User: What is the target, and where does the binder sit on it?

Target: MSQEVTRPWGSYRVLETGENYQIKILTINPKSRLSDQRHKYRGETWTPVNGVLKVNLQEHVTPIAPGRSLSIERGAWHRLENQSNNPIQVIEIQYGTNFDENDVERRADDYGRVD

Starting binder: MSKREKFEEILKEAKKSDDPILIAIAIQFEELFNMDGESEEFRVKIADRFLKLLEKYEKEKKKKKQ

Computed backbone of the complex, before any changes:
Amino acid sequence: MSQEVTRPWGSYRVLETGENYQIKILTINPKSRLSDQRHKYRGETWTPVNGVLKVNLQEHVTPIAPGRSLSIERGAWHRLENQSNNPIQVIEIQYGTNFDENDVERRADDYGRVD
Amino acid sequence: MSKREKFEEILKEAKKSDDPILIAIAIQFEELFNMDGESEEFRVKIADRFLKLLEKYEKEKKKKKQ
Repeated sequence: MSQEVTRPWGSYRVLETGENYQIKILTINPKSRLSDQRHKYRGETWTPVNGVLKVNLQEHVTPIAPGRSLSIERGAWHRLENQSNNPIQVIEIQYGTNFDENDVERRADDYGRVD
Repeated sequence: MSKREKFEEILKEAKKSDDPILIAIAIQFEELFNMDGESEEFRVKIADRFLKLLEKYEKEKKKKKQ
């Protein structure tokens, strides 16, 4: 059983770690969003579990619903948002060869983590 | 039954589950399995990892109930 990691927007838990991927389940608080960020060396795929999430991908805003997935290429600016009144979970798969925690660039964050 | 056919059947069953976490996991692994340009070795790895994750998840789910 993996340990829940708390963040200002919610929490996540690692479900599986492999050589070329990592799988997480994220729980996003009502009316909360992640930072607007990009990664140089990995891509990501998101599949909502139980609600519609708003994704800002580059300059496009797109909803994603359960039964659909959205892939984010390396280097693309992206932001995931829960605009509902309920917590929403999403399955995130990161894939690539480098999952270094320092491989993150933020350009906006509701919680002051830009730097 | 081939390994590919077994994997596809298990994916199909997982997508019909009343557990939405299982459904989301199955959708993600199906997308990974079908990625263009990947080797058959990669596809076998994806299938194996999905089956292991499913077993682990179902085991943890049962422990939580009883």

Model: The target is a mannose-6-phosphate isomerase type II C-terminal domain-containing protein from a marine sediment metagenome, possibly just one domain of it. Its site is a patch of strands and loops, with hydrophobic I23, I25, V49, I91 and I93 alongside polar E16, T47 and S69. The 66-residue minibinder meets it mainly through helix 2. All structures and changes in binding described here are predicted, not measured.

User: What happens with binder edits Q to Y at position 28, L to I at 32 and L to M at 53?

Model: In helix 2, Q28 hydrogen-bonds to target T47 and the backbone of T45 and I91, while L32 touches target I93. L53, in helix 3, meets target L15. The variant ranks worse, so the start remains the baseline. No reliable pose emerges. Tyrosine may be too bulky here, though its effect is not isolated.

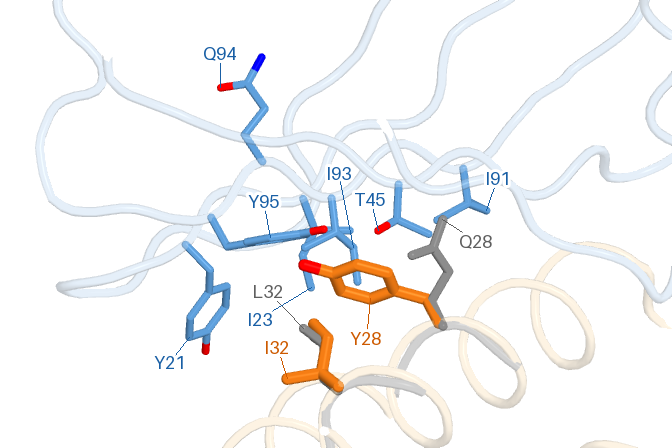
Q to Y at 28 and L to I at 32 near target T45, I91 and I93, on the earlier pose, with old side chains gray, new ones orange and target residues blue. The close-ups each come from a single predicted structure, whose polar contacts are dashed; the text counts only contacts that most of the models share.

User: What about P to M at position 20 and I to M at 27?

Model: Both lie in helix 2, with P20 against target V49 and I27 against target T47 and G67. The pair is computed to be unfavorable and is dropped. The binder's placement is uncertain, so contacts cannot explain why.

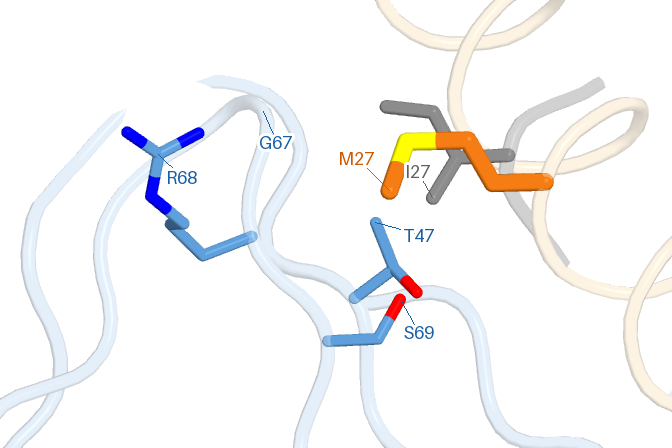
I to M at 27 beside target T47, G67, R68 and S69.

User: And I to L at position 21 with I to K at 46?

Model: I21, in helix 2, rests on target I25 and V49, while I46, in helix 3, has no steady partner. The modelled interface improves, and this becomes the baseline. L21 additionally reaches target I91, K46 and L32 meet target Y21, and Q28 gains a hydrogen bond to the backbone of target I93. Leucine's branching may suit the patch better, and lysine's long chain can lie along an aromatic ring, but either edit could be responsible.

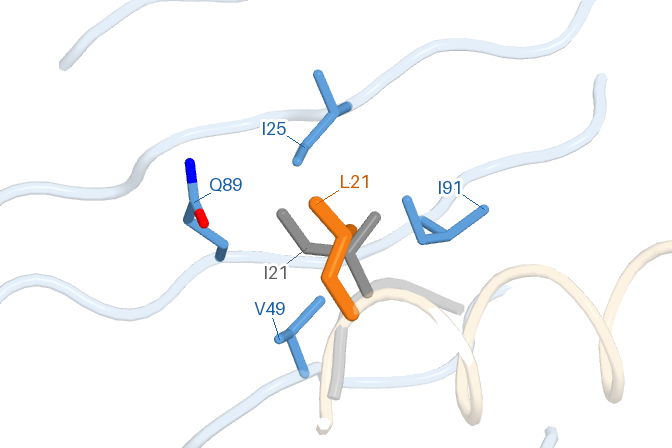
I to L at 21 among target I25, V49, Q89 and I91.

User: How do F to K at position 29 and F to I at 42 fare?

Model: F29, in helix 2, covers target I23, and F42, in helix 3, touches target E19. This variant ranks far worse and is discarded. It has no dependable pose, but putting a charge against hydrophobic target I23 is a plausible cost.

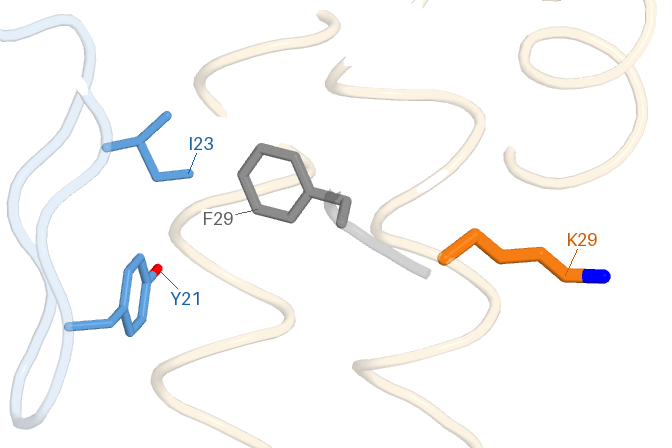
F to K at 29 near target Y21 and I23, laid onto the earlier pose.

User: What of F to A at position 7, I to L at 25 and I to V at 27?

Model: F7, in helix 1, makes no steady target contact. Binder I25 touches target I91, and I27 meets target T47 and G67. The combination is computed to be unfavorable, and the baseline stays. The bound arrangement is unresolved. Removing the phenylalanine ring might weaken the binder's own fold.

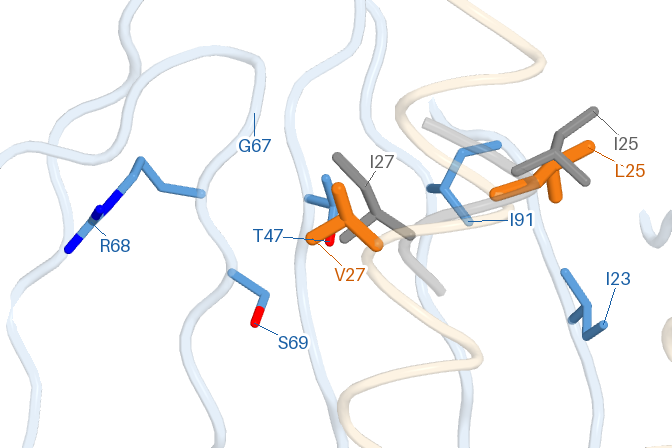
I to V at 27 and I to L at 25, with target T47, G67 and I91.

User: Suppose P goes to M at position 20, R to S at 49 and K to N at 56?

Model: P20 touches target V49. In helix 3, R49 forms a salt bridge with target E16 and a hydrogen bond to the backbone of target T17, while K56 has no steady contact. The modelled interface deteriorates, so none is kept. M20 still meets target V49 and N56 grazes target E16, but S49 trades arginine's partners for a hydrogen bond to target Y21, and helix 2 loses some contacts. Losing the charge pair probably contributes.

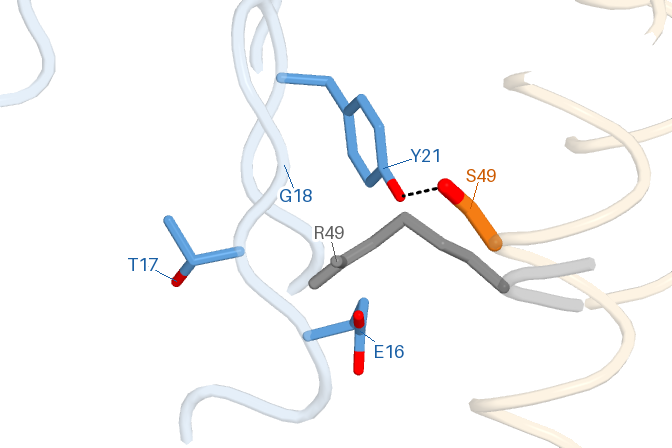
R to S at 49 with target E16, T17, G18 and Y21.

User: And M to L at position 35 with R to K at 49?

Model: M35, in a loop, leans on target Y95, and R49 engages target E16 and T17. The variant ranks worse and is set aside. Both edits are chemically conservative, and without a trustworthy pose the cause is unclear.

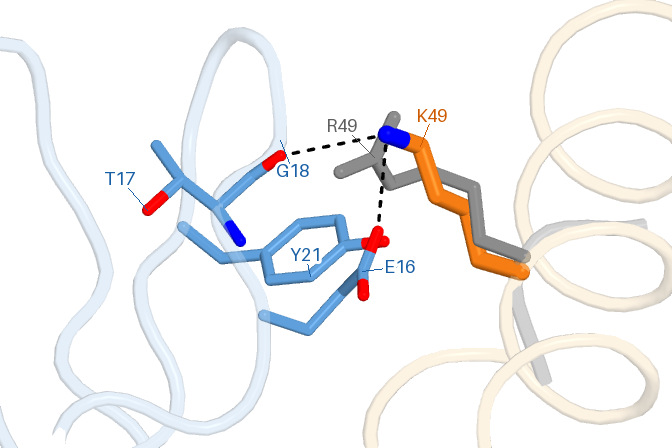
R to K at 49 near target E16, T17 and Y21.

User: What about I to M at position 27 and Q to F at 28?

Model: I27 touches target T47 and G67. Q28 hydrogen-bonds to target T45, T47 and the I93 backbone. The modelled interface deteriorates sharply, leaving the baseline unchanged. No clear placement is found. As with tyrosine, a ring at 28 may crowd the strands, although methionine at 27 is also suspect.

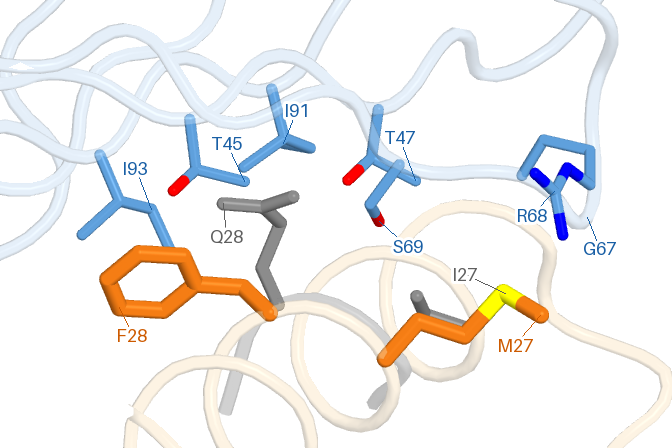
Q to F at 28 and I to M at 27, with target T45, T47, G67, I91 and I93.

User: How about I to L at position 25, Q to A at 28 and R to K at 49?

Model: Binder I25 rests on target I91, Q28 makes those same hydrogen bonds, and R49 pairs with target E16. This set is computed to be favorable and becomes the baseline. L25 keeps target I91, A28 sits against target I91 and I93, and K49 preserves the salt bridge. A24 loses target I91, and E31 loses its hydrogen bond to target S69. Glutamine's bonds appear dispensable, perhaps because alanine avoids burying a polar group, but no single edit can take the credit.

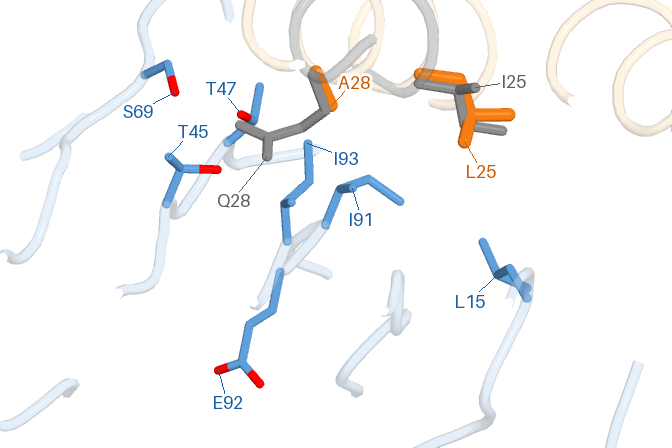
Q to A at 28 and I to L at 25 near target T45, T47, I91 and I93.

User: What follows from A to V at position 24 and L to F at 32?

Model: In helix 2, A24 touches target V49, and L32 touches target Y21 and I93. The variant ranks far worse and is dropped. Its pose is uncertain, but both edits add bulk, which may hold the helix off the strands.

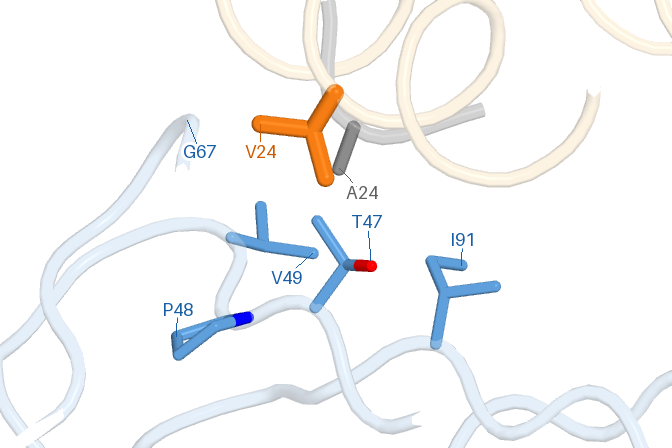
A to V at 24 among target T47, P48, V49 and I91.

User: And L to P at position 25, I to V at 27 and E to D at 60?

Model: L25 meets target I91, I27 meets target T47 and G67, and E60, in helix 3, only brushes target M1. The result is computed to be strongly unfavorable, so the baseline stands. No convincing complex forms in the model. Proline lacks the backbone hydrogen a helix needs and probably disrupts helix 2.

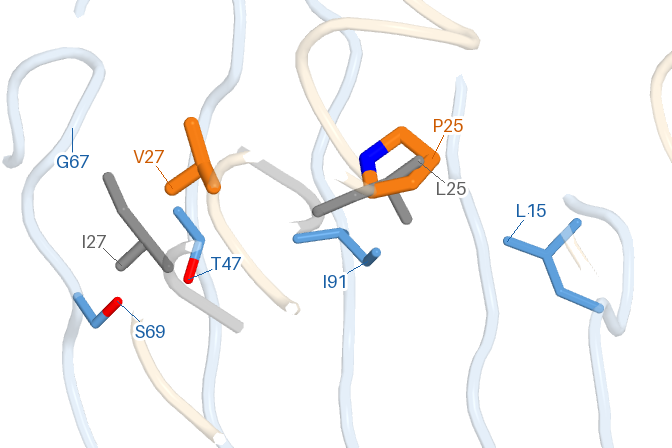
I to V at 27 and L to P at 25, with target L15, T47, G67 and I91.

User: What about P to E at position 20 with I to V at 27?

Model: P20 lies on target V49, and I27 on target T47 and G67. The variant ranks about the same and is not adopted. E20 shifts to target N50, V27 adds target R68, and K56 gains a salt bridge with target E16, while K46 loses target Y21. These changes may offset one another.

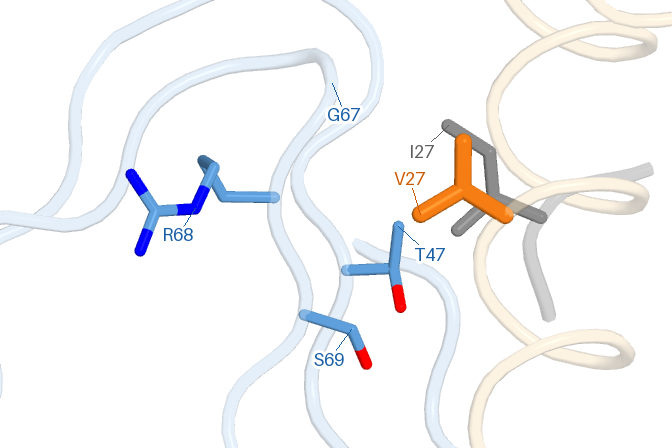
I to V at 27 beside target T47, G67, R68 and S69.

User: What does I to V at position 27 do alone?

Model: I27 again starts against target T47 and G67. The modelled interface holds roughly level, and isoleucine stays. V27 keeps both partners and adds target R68, while K46 loses target Y21. Valine seems tolerated, suggesting that its companion edits caused the earlier setbacks.

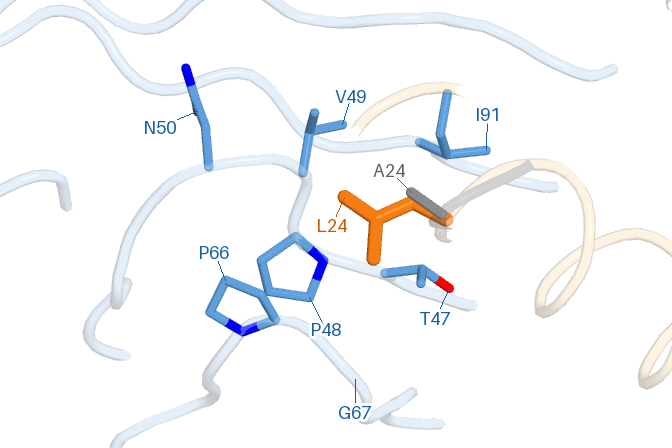
A to L at 24 near target V49 and I91.

User: And F to I at position 50?

Model: That comes after another variant, A to L at position 24 with E to K at 31, which belongs just before the lone valine edit and shares its baseline. A24 touches target V49, and E31 grazes target S69. The pair ranks far worse and is discarded, with no reliable pose. A larger residue at 24 again suggests crowding, though the charge reversal could also matter. The slightly smaller valine at 27, by contrast, leaves the ranking about level.

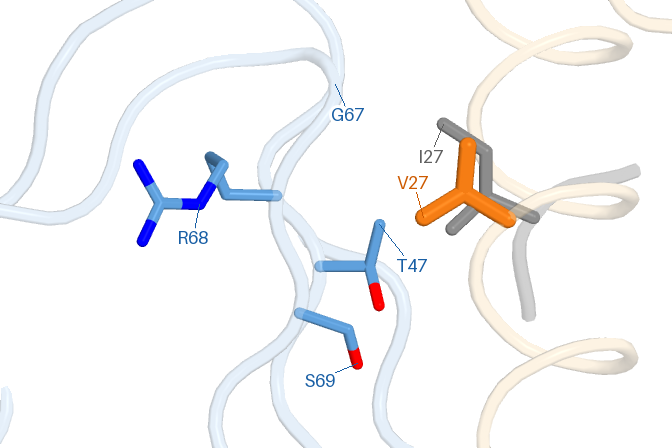
I to V at 27 with target T47, G67, R68 and S69.

User: So how does F to I at position 50 fare?

Model: F50, in helix 3, has no steady target contact. The variant ranks better and becomes the baseline. I50 has no steady contact either, but binder F42 now meets target E19. The benefit belongs to this edit and is presumably indirect, perhaps through how helix 3 settles within the binder.

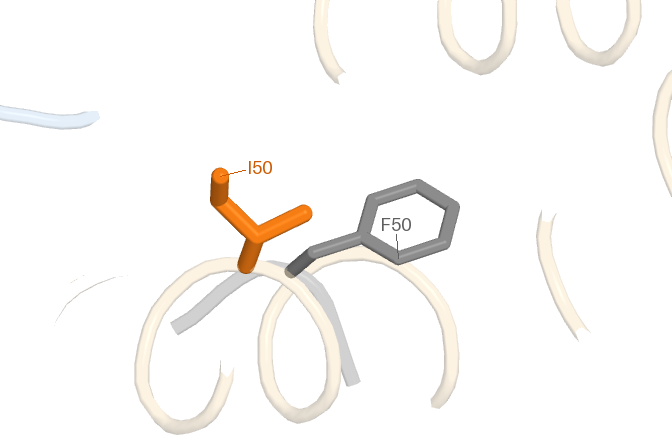
F to I at 50, with no target residue close enough to draw.

User: What about P to E at position 20 alone?

Model: P20 rests on target V49. The edit is computed to be roughly neutral, so proline remains. E20 touches both target V49 and N50, which suggests that this position accepts a longer, charged side chain without benefiting from it.

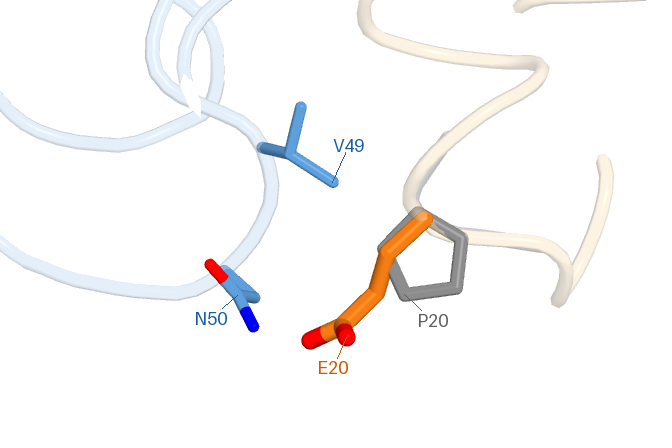
P to E at 20 beside target V49 and N50.

User: And M to L at position 35 with D to P at 36?

Model: Both are loop residues. M35 touches target Y95, and D36 has no steady partner. The modelled interface improves, and both edits are kept. L35 still meets target Y95 and P36 makes no steady contact, so contacts do not explain the gain. Proline may stiffen the loop, but its effect is not separated from leucine's.

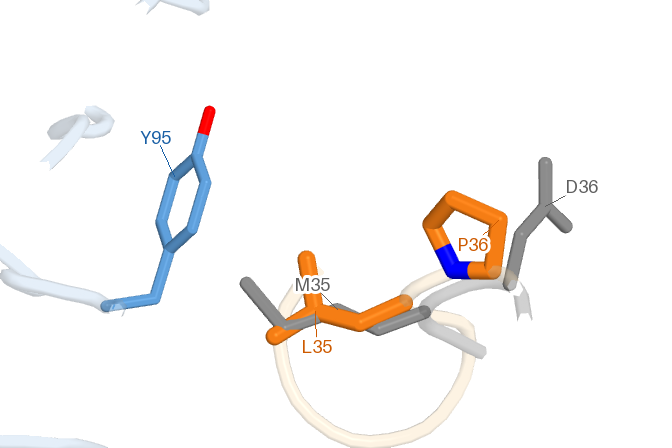
M to L at 35 and D to P at 36 near target Y95.

User: Which design is best overall?

Model: This latest baseline ranks far better than the start and has a confidently predicted interface. It carries L21, L25, A28, L35, P36, K46, K49 and I50.

Final binder: MSKREKFEEILKEAKKSDDPLLIALAIAFEELFNLPGESEEFRVKKADKILKLLEKYEKEKKKKKQ

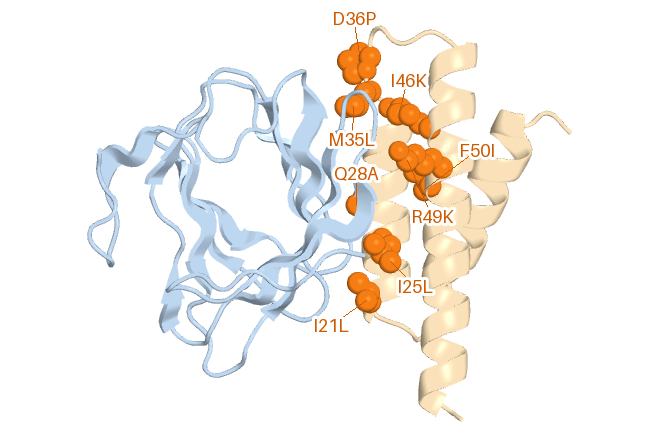
The whole final complex, with the target pale blue, the binder pale orange and side chains that differ from the start as orange spheres.

User: What does this target want from a binder?

Model: The predictions favor a hydrophobic helix lying close against the strands. Binder L21, L25, F29 and L32 cover target I23, I25, V49, I91 and I93, with small alanines at 24 and 28. Position 27 accepts isoleucine or valine, and 20 accepts proline or glutamate. Around that core, the favored design has a positive side chain at 49 for target E16, K46 on target Y21, F42 by target E19 and L35 on target Y95. Isoleucine at 50 appears to help indirectly.

The predictions argue against bulk at 24 or 28, a charge at 29, proline at 25 and loss of the charge at 49, although each of those warnings comes from variants with several edits.